# Nanobody mutations against TnpB: a design notebook

Target, the IS66 family insertion sequence element accessory protein TnpB from Steroidobacter (possibly one domain of it): MMRPGAEVAVYLCVAPVDGRKQAASLALLVEQSLGRNVFEPALYVFTTRRRDRVRILYWERNGLCLWSKRLEQQQFIWPRSAPGETVTMNGRTLNALLDGFDVFSQGHRELEIRRVG

Starting nanobody, numbered sequentially from its first residue: QVQLQESGGGLVQAGGSLRLSCKASGIILSDYSMTWYRQAPGKERELVALINKGGRTITVDSVKGRFTISRDNVQNTVYLEMNNLKPEDTAVYYCNAYNRKYGLRYWGQGTQVTVSS

Here is the predicted structure of the unmutated complex.
Amino acid sequence: MMRPGAEVAVYLCVAPVDGRKQAASLALLVEQSLGRNVFEPALYVFTTRRRDRVRILYWERNGLCLWSKRLEQQQFIWPRSAPGETVTMNGRTLNALLDGFDVFSQGHRELEIRRVG
Amino acid sequence: QVQLQESGGGLVQAGGSLRLSCKASGIILSDYSMTWYRQAPGKERELVALINKGGRTITVDSVKGRFTISRDNVQNTVYLEMNNLKPEDTAVYYCNAYNRKYGLRYWGQGTQVTVSS
Repeated sequence: MMRPGAEVAVYLCVAPVDGRKQAASLALLVEQSLGRNVFEPALYVFTTRRRDRVRILYWERNGLCLWSKRLEQQQFIWPRSAPGETVTMNGRTLNALLDGFDVFSQGHRELEIRRVG
Repeated sequence: QVQLQESGGGLVQAGGSLRLSCKASGIILSDYSMTWYRQAPGKERELVALINKGGRTITVDSVKGRFTISRDNVQNTVYLEMNNLKPEDTAVYYCNAYNRKYGLRYWGQGTQVTVSS
């Protein structure tokens, strides 16, 4: 299992992304829709419309990595924002989200909602 | 006005090579993220390769190791070097220029690549 450091930058894409998109297509989305450099140290987190899958895109040294987790019986708890927005969090908060916790309710002060222009 | 002109397509034997060019007029390509797409008959248009404004590249798995995207900002041109071509690479290839700051997107008219078995 991936274990990001507590300070790693995490950008969660609020809008669902088609689960058929491969790593290169997600990298295009990061560059063009999220306005970020996919080659910088950060984790880009996506879900599908059914919210039963999380995919994490990141650049590692010399390669593009795509990590995926699917819940068999449950859905990930995701924020309800307009398309194109991101939520900034750290690796600690991401691990809680991956375990199925609601990190968008009260008690998570490290979250930041940003509009992507 | 703004135009993207693809060239370099044609008929080639399997295992052969082609170099596609996308020359721009009316815009300065160094301000744009550039992509190549392709569309085979009866199929949806698909991403092939991306080069960002900083010159970093991503290619899709099906052409990784065979295709290389590059840019020449002096000649205002983007290239797709295609090696070890296979019949499944047969398609119309399109270049695309995107500037996120202004939301500007331009498409070329496409160039046909046909790979005979």

None of these proteins was made or assayed; the structures and the effects on binding are all computed predictions.

## Tyr98→Leu / Arg105→Leu

Both mutations fell in CDR3 of the starting nanobody, the first parent. There, Tyr98 lay against the target's Gln32, and Arg105 hydrogen-bonded to that same residue. The pair was predicted to be deleterious, and the parent stayed unchanged. The model gave no trustworthy placement for either leucine. A plausible reason is that leucine, being nonpolar, cannot replace arginine's hydrogen bond to a polar glutamine.

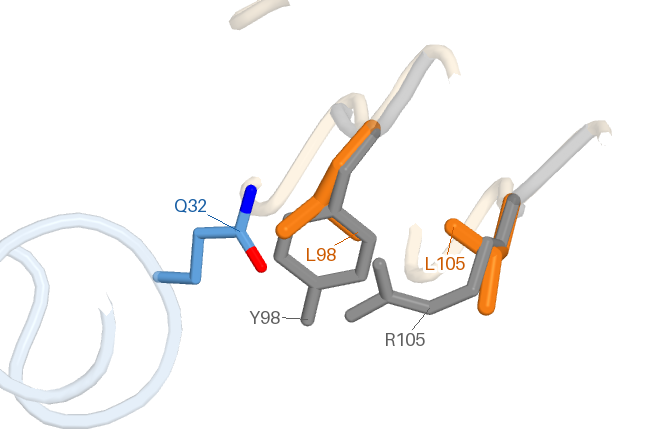
Tyr98→Leu / Arg105→Leu laid onto the parent's pose, with the old side chains gray, the new ones orange and the target's Gln32 blue. The close-ups each come from a single predicted structure, whose polar contacts are dashed; the text follows the consensus of the predictions, so the two can differ.

## Ser33→Pro / Tyr98→Phe

This candidate joined a CDR1 mutation to one in CDR3. Ser33 had hydrogen-bonded to the target's Gln32, and Tyr98 had packed against it. Together the changes were computed to be unfavorable, so the parent was kept. Neither new side chain could be placed reliably. Proline's side chain cannot form the hydrogen bond that serine made, which may have contributed, but the two effects cannot be separated.

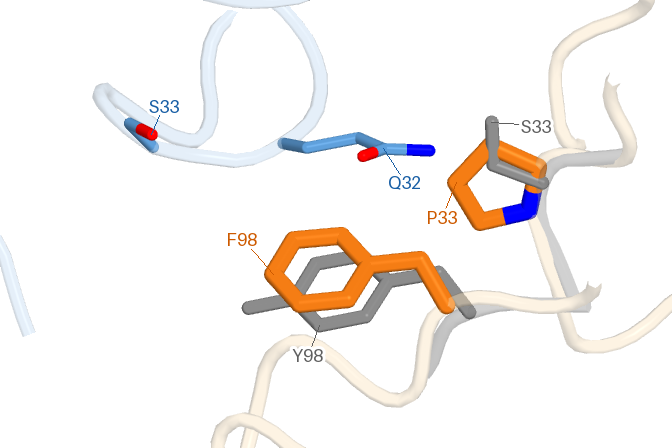
Ser33→Pro / Tyr98→Phe laid onto the parent's pose, near Gln32 and Ser33 of the target.

## Tyr98→Leu / Arg105→Trp

Here Tyr98→Leu returned with a different partner: tryptophan in place of Arg105, the residue hydrogen-bonded to the target's Gln32. The combination was predicted to be strongly deleterious, a larger loss than with leucine at 105, and it was not carried forward. The new contacts were again unresolved. Tryptophan's bulk may have been harder to fit than leucine, while also lacking arginine's charge.

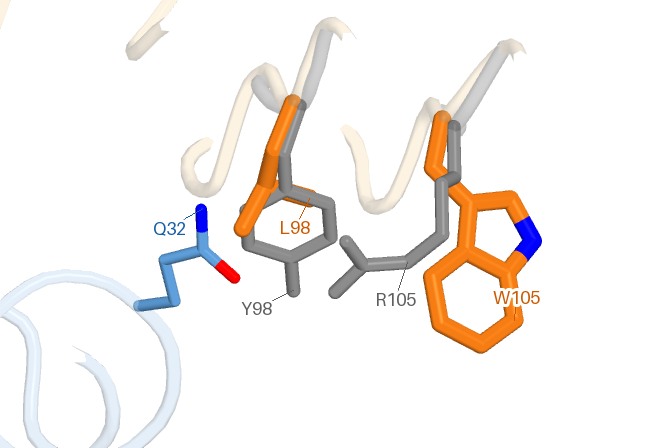
Tyr98→Leu / Arg105→Trp laid onto the parent's pose, beside the target's Gln32.

## Leu50→Tyr

Leu50, in CDR2, packed on Leu28 of the target's helix. Replacing it with tyrosine was computed to be highly favorable, and this candidate became the new parent. Tyr50 kept the contact with Leu28, added packing on Glu31 and Gln32, and hydrogen-bonded to Glu31. Elsewhere, the binder's Ile58 lost its contact with the target's Leu64. Tyrosine probably suited this mixed surface because its ring can cover a nonpolar residue while its hydroxyl serves a polar one.

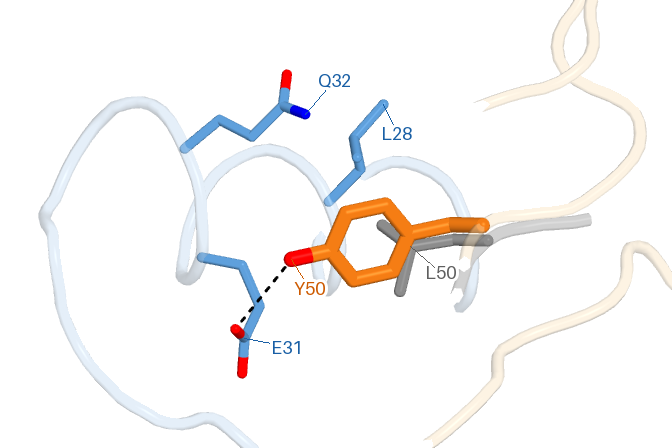
Leu50→Tyr beside Leu28, Glu31 and Gln32 of the target.

## Asn52→Glu

With Tyr50 in place, Asn52 in CDR2 made only glancing contact with the target's Glu31 and Phe39. Glutamate here was predicted to be strongly deleterious, and the parent remained as it was. Glu52 packed on Phe39, but the binder's Ser33 switched its hydrogen bond from Gln32 to Glu31, Tyr50 lost its packing on Gln32, and Ile58 lost Ala27. Placing a second negative charge near the target's Glu31 was a likely part of the problem.

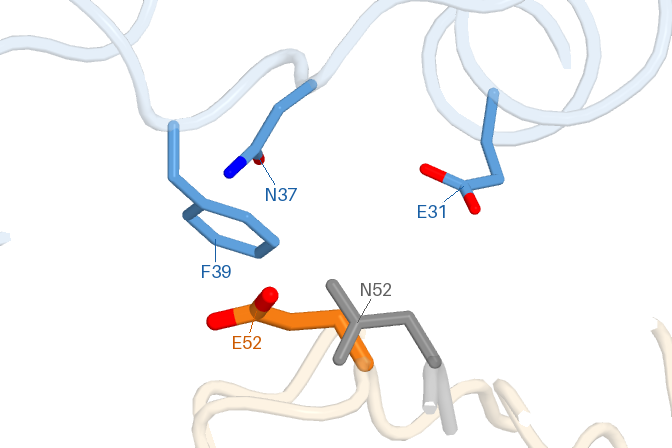
Asn52→Glu near Glu31, Asn37 and Phe39 of the target.

## Thr57→Asn

Thr57, toward the end of CDR2, only grazed the target's Phe39. Its mutation to asparagine was computed to be neutral, and the parent was retained. Asn57 touched Phe39 just as lightly. Tyr50 exchanged its contacts with Glu31 and Gln32 for some, though not all, of its neighboring packing, now including Ala27, and Ile58 traded Ala27 for Leu64. One polar residue had replaced another of similar size at the margin of the interface, which fits a small effect.

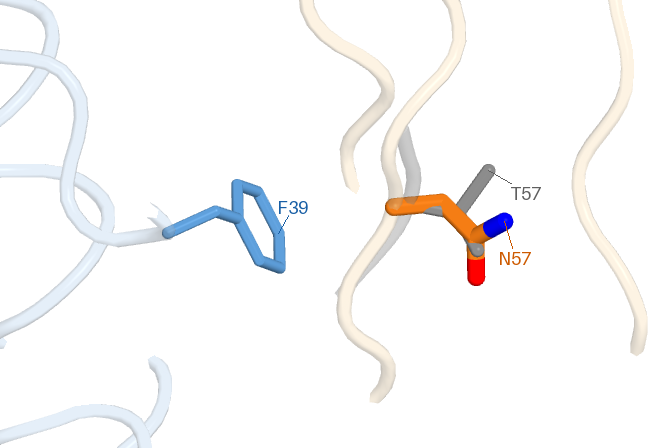
Thr57→Asn beside the target's Phe39.

## Tyr98→Ile / Arg100→Gln

Both mutations were in CDR3. Tyr98 packed on the target's Gln32; Arg100 hydrogen-bonded to the backbone of Gln32 and Ser33 and lay against Gly35 and Val116. The pair was predicted to be deleterious and was set aside. Ile98 still packed on Gln32, and Gln100 kept a hydrogen bond to that residue's backbone, but the contacts with Ser33, Gly35 and Val116 were gone, as was Arg105's hydrogen bond to Gln32. Glutamine's shorter reach may explain part of this.

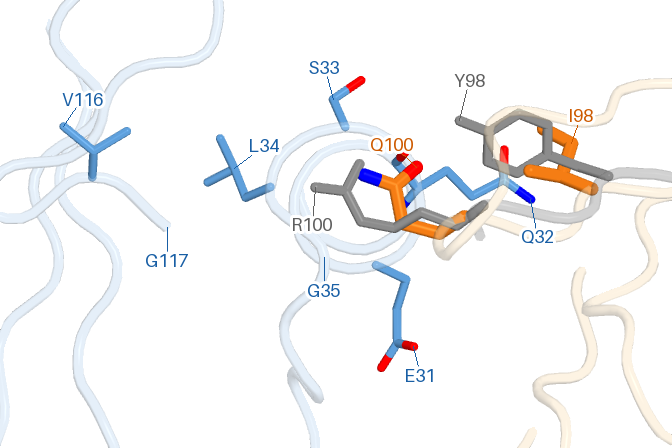
Tyr98→Ile / Arg100→Gln around the target's residues from Glu31 to Gly35, with Val116 and Gly117.

## Arg56→His

Arg56 in CDR2 packed on the target's Phe39. Histidine at this position was computed to be unfavorable, so arginine stayed in the parent. His56 packed on Phe39 too, and no other contact was seen to change. The contacts therefore do not account for the loss.

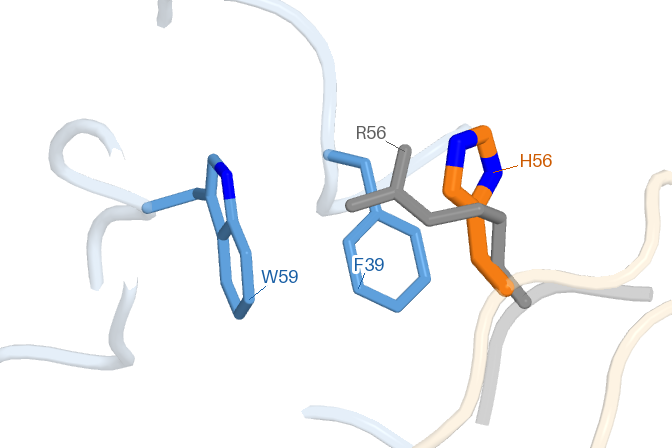
Arg56→His near Phe39 and Trp59 of the target.

## Asn52→Trp

Position 52 was revisited with tryptophan in place of the asparagine that brushed the target's Glu31 and Phe39. The mutation was predicted to be strongly deleterious; the parent kept Asn52. Trp52 gained packing on Asn37 and Phe39, and Tyr98 gained a hydrogen bond to the backbone of Gln32. Against that, Ser33 shifted its hydrogen bond from Gln32 to Glu31, and Tyr50 and Ile58 lost packing on Gln32 and Ala27 respectively. The large side chain probably disturbed its neighbors more than its own contacts repaid.

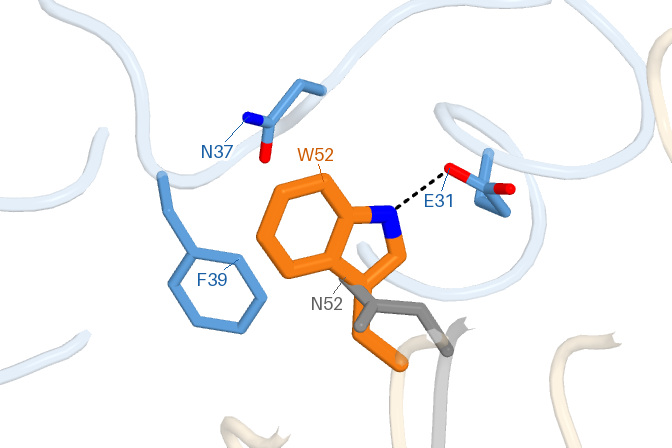
Asn52→Trp near Glu31, Asn37 and Phe39 of the target.

## Tyr50→Glu

Tyr50 packed on the target's Leu28, Glu31 and Gln32 and hydrogen-bonded to Glu31. Substituting glutamate was computed to be highly unfavorable, and tyrosine was retained. The model could not settle Glu50's contacts. Repulsion between two negatively charged side chains, and the loss of the aromatic ring over Leu28, are the likely causes.

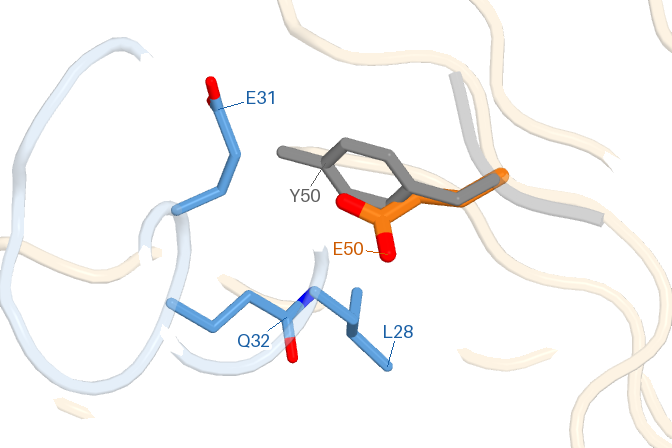
Tyr50→Glu laid onto the parent's pose, beside Leu28, Glu31 and Gln32 of the target.

## Asn52→His

Histidine was also tried for Asn52, still only lightly touching the target's Glu31 and Phe39. This too was predicted to be strongly deleterious, leaving the parent in place. His52 packed on Phe39, Arg56 gained Trp59, and Ile58 gained Leu64 but lost Ala27. Ser33's hydrogen bond to Gln32 and Tyr50's packing on that residue disappeared. As histidine is not negatively charged like glutamate, repulsion cannot be the whole story at position 52; the ring's greater size may have mattered.

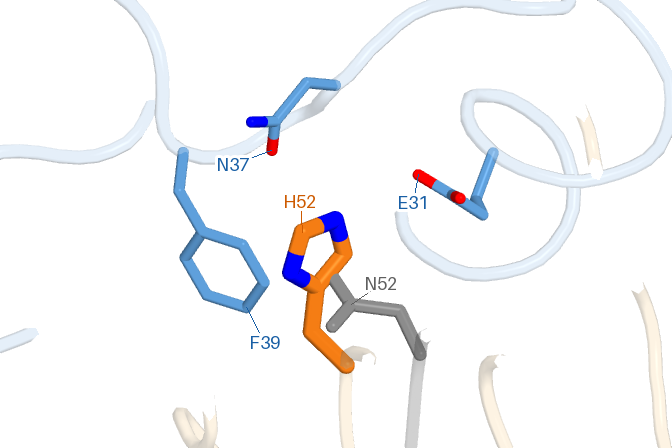
Asn52→His near Glu31, Asn37 and Phe39 of the target.

## Arg56→Asp / Ile58→Trp

These CDR2 mutations affected Arg56, packed on the target's Phe39, and Ile58, which lay against Ala24, Ala27 and Phe39. The pair was computed to be highly unfavorable and was not kept. No dependable contacts emerged for either new residue. One mutation reversed a charge and the other introduced a much larger side chain, so the damage cannot be assigned to either.

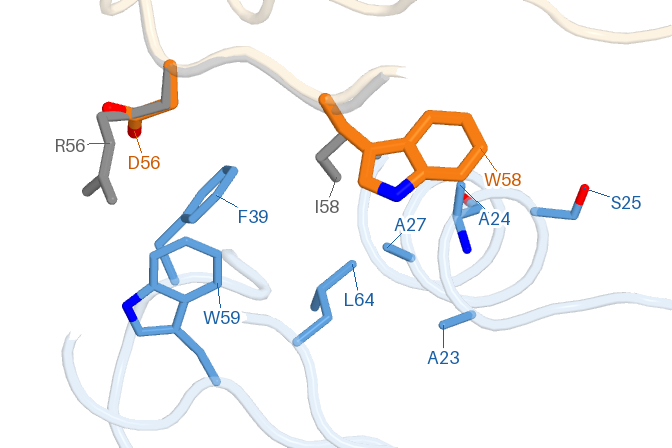
Arg56→Asp / Ile58→Trp laid onto the parent's pose, around Ala24, Ala27, Phe39 and Trp59 of the target.

## Ile58→Phe

This candidate changed Ile58 alone, at the contact with the target's Ala24, Ala27 and Phe39. Phenylalanine was predicted to be strongly deleterious, and isoleucine remained. Phe58 had no confident placement. Because both residues are hydrophobic, shape is the likelier issue: a flat, bulkier ring may not fit where branched isoleucine did.

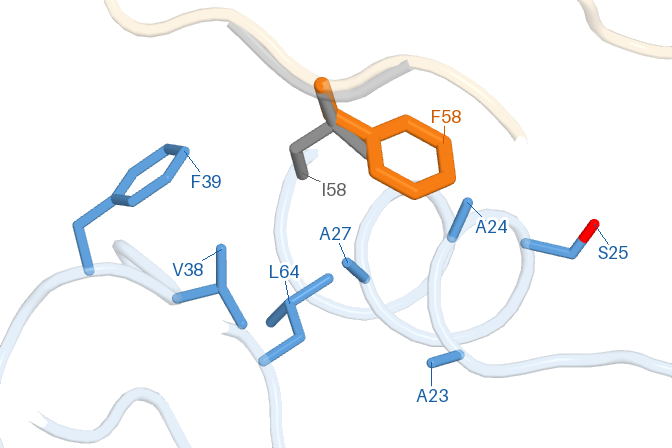
Ile58→Phe laid onto the parent's pose, around Ala24, Ala27, Phe39 and Leu64 of the target.

## Ser33→Val

Ser33 in CDR1 hydrogen-bonded to the target's Gln32. Its mutation to valine was computed to be favorable, and the candidate became the parent, now carrying Val33 and Tyr50. Val33 packed on Gln32 instead. Tyr50 moved its hydrogen bond from Glu31 to the backbone of Ala27 and packed on Ala27 rather than Gln32, while Asn52 gained a hydrogen bond to Glu31. Ile58 gave up Ala27. Valine has no hydroxyl needing a partner, which may have eased this rearrangement.

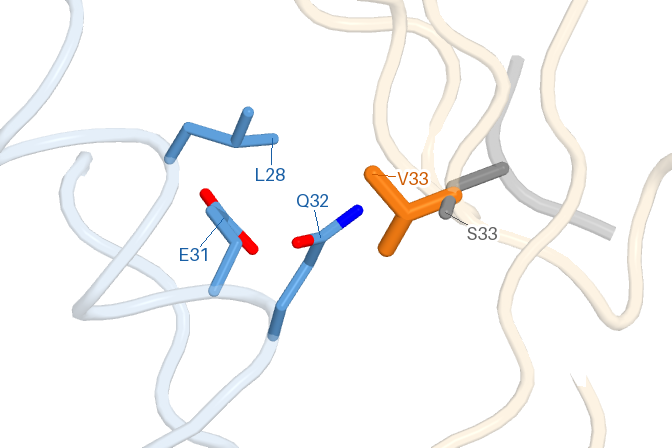
Ser33→Val near Leu28, Glu31 and Gln32 of the target.

## Tyr50→Val

In the new parent, Tyr50 hydrogen-bonded to the backbone of the target's Ala27 and packed on Ala27, Leu28 and Glu31. Valine was predicted to be strongly deleterious, so Tyr50 stayed. The new side chain's contacts were not resolved. Valine is smaller and has no hydroxyl, so it could not be expected to supply both the packing and the hydrogen bond.

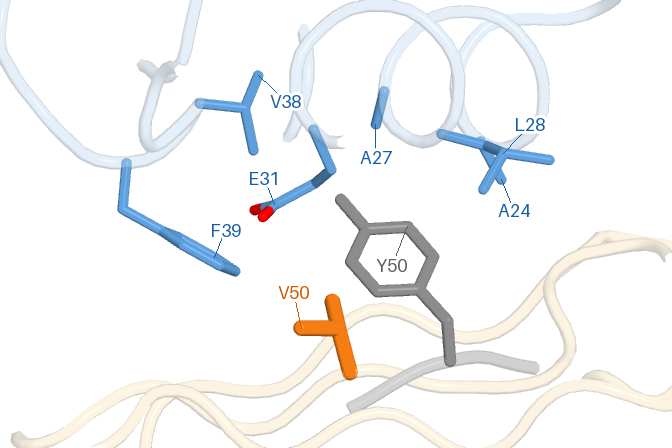
Tyr50→Val near Ala24, Ala27, Leu28 and Glu31 of the target.

## Arg56→Gly / Gly103→Lys

Arg56 packed on the target's Phe39, while Gly103 in CDR3 had no lasting contact with the target. The double mutation was computed to be neutral, and the parent did not change. Gly56 merely skimmed Phe39, and Lys103 found no stable partner. Losing arginine's side chain apparently cost little in this pairing, although an offsetting effect from Lys103 cannot be excluded.

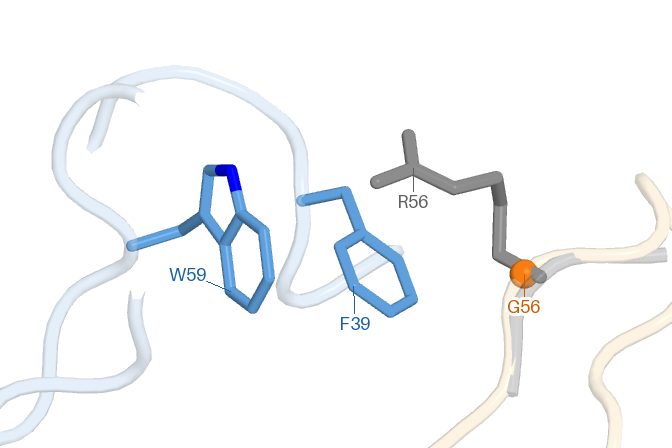
Arg56→Gly, from the Arg56→Gly / Gly103→Lys candidate, near Phe39 and Trp59 of the target.

## Tyr50→Arg / Ile58→Arg

Two CDR2 residues became arginine: Tyr50, bound to the backbone of the target's Ala27 and packed on Ala27, Leu28 and Glu31, and Ile58, packed on Ala24, Phe39 and Leu64. The pair was predicted to be strongly deleterious and was dropped. Neither arginine could be placed with confidence. Charged side chains are poorly suited to a largely nonpolar patch, though the two contributions remain entangled.

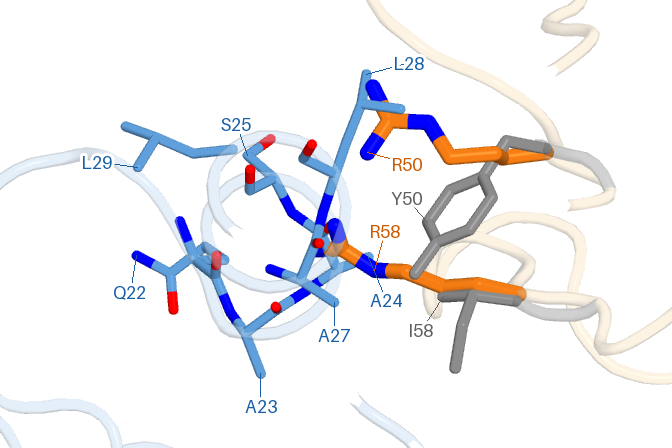
Tyr50→Arg / Ile58→Arg laid onto the parent's pose, around Ala24, Ala27 and Leu28 of the target.

## Ile58→Met

Ile58 was then changed alone to methionine, again at the contact with the target's Ala24, Phe39 and Leu64. Even this hydrophobic exchange was computed to be highly unfavorable, and the parent kept isoleucine. Met58's position was uncertain. Methionine is longer, more flexible and unbranched, so the site may depend on side-chain shape as well as on hydrophobicity.

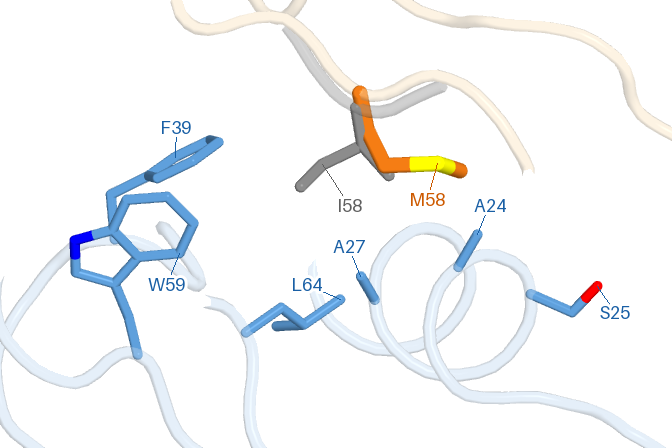
Ile58→Met laid onto the parent's pose, around Ala24, Phe39 and Leu64 of the target.

## Arg100→His / Gly103→Lys

Both mutations lay in CDR3. Arg100 packed on the target's Gln32, Ser33 and Leu34, hydrogen-bonded to the backbone of Ser33 and formed a salt bridge with Glu85; Gly103 had no steady contact. The pair was predicted to be beneficial and was carried forward. His100 hydrogen-bonded to the backbone of Gln32 and packed on Leu34, Gly35 and Val116, while Lys103 packed on Gly117. Histidine's compact ring may suit this loop surface, but the gain belongs to the pair, since neither mutation was tested alone.

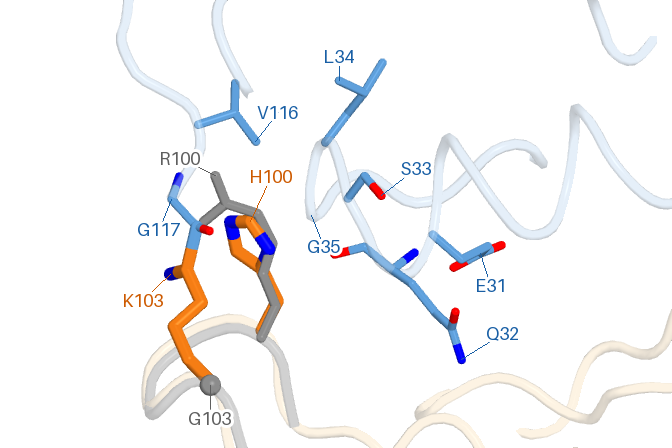
Arg100→His / Gly103→Lys around the target's residues from Glu31 to Gly35, with Val116 and Gly117.

## The best design

The last parent was the best overall, predicted to be far better than the starting nanobody. It carried Val33, Tyr50, His100 and Lys103, and its interface was modelled with confidence.

Final nanobody: QVQLQESGGGLVQAGGSLRLSCKASGIILSDYVMTWYRQAPGKERELVAYINKGGRTITVDSVKGRFTISRDNVQNTVYLEMNNLKPEDTAVYYCNAYNHKYKLRYWGQGTQVTVSS

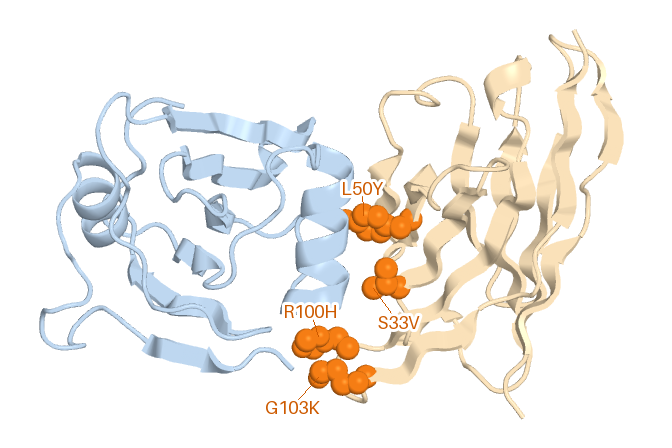
The whole final complex, with the target pale blue, the binder pale orange and the side chains that differ from the start shown as orange spheres.

## What this target wants from a binder

The predictions favor a CDR2-centered interface against the target's helix and the neighboring Phe39. Position 50 wants tyrosine: its ring packs on Ala27, Leu28 and Glu31, and its hydroxyl adds hydrogen bonding. Leucine was much poorer, as were valine and glutamate. Position 58 wants isoleucine against Ala24 and Phe39; even phenylalanine and methionine, each tested alone, were strongly deleterious.

Asparagine is best kept at 52, where it hydrogen-bonds to Glu31 and Asn37 in the final model. Glutamate, tryptophan and histidine all failed there by a wide margin. At 33, small, nonpolar valine was favored over serine. Leu47 packs on Ala24 and Leu28, but was never varied.

In CDR3, His100 and Lys103 are favored as a pair. Tyr98 and Arg105 look worth keeping, though they were changed only in combinations. Position 57 tolerated asparagine. Position 56 is less clear: histidine was unfavorable, yet glycine alongside Lys103 was neutral.

Above all, the predictions advise against adding negative charge near the target's Glu31, and against reshaping the side chain at 58, even with another hydrophobic one.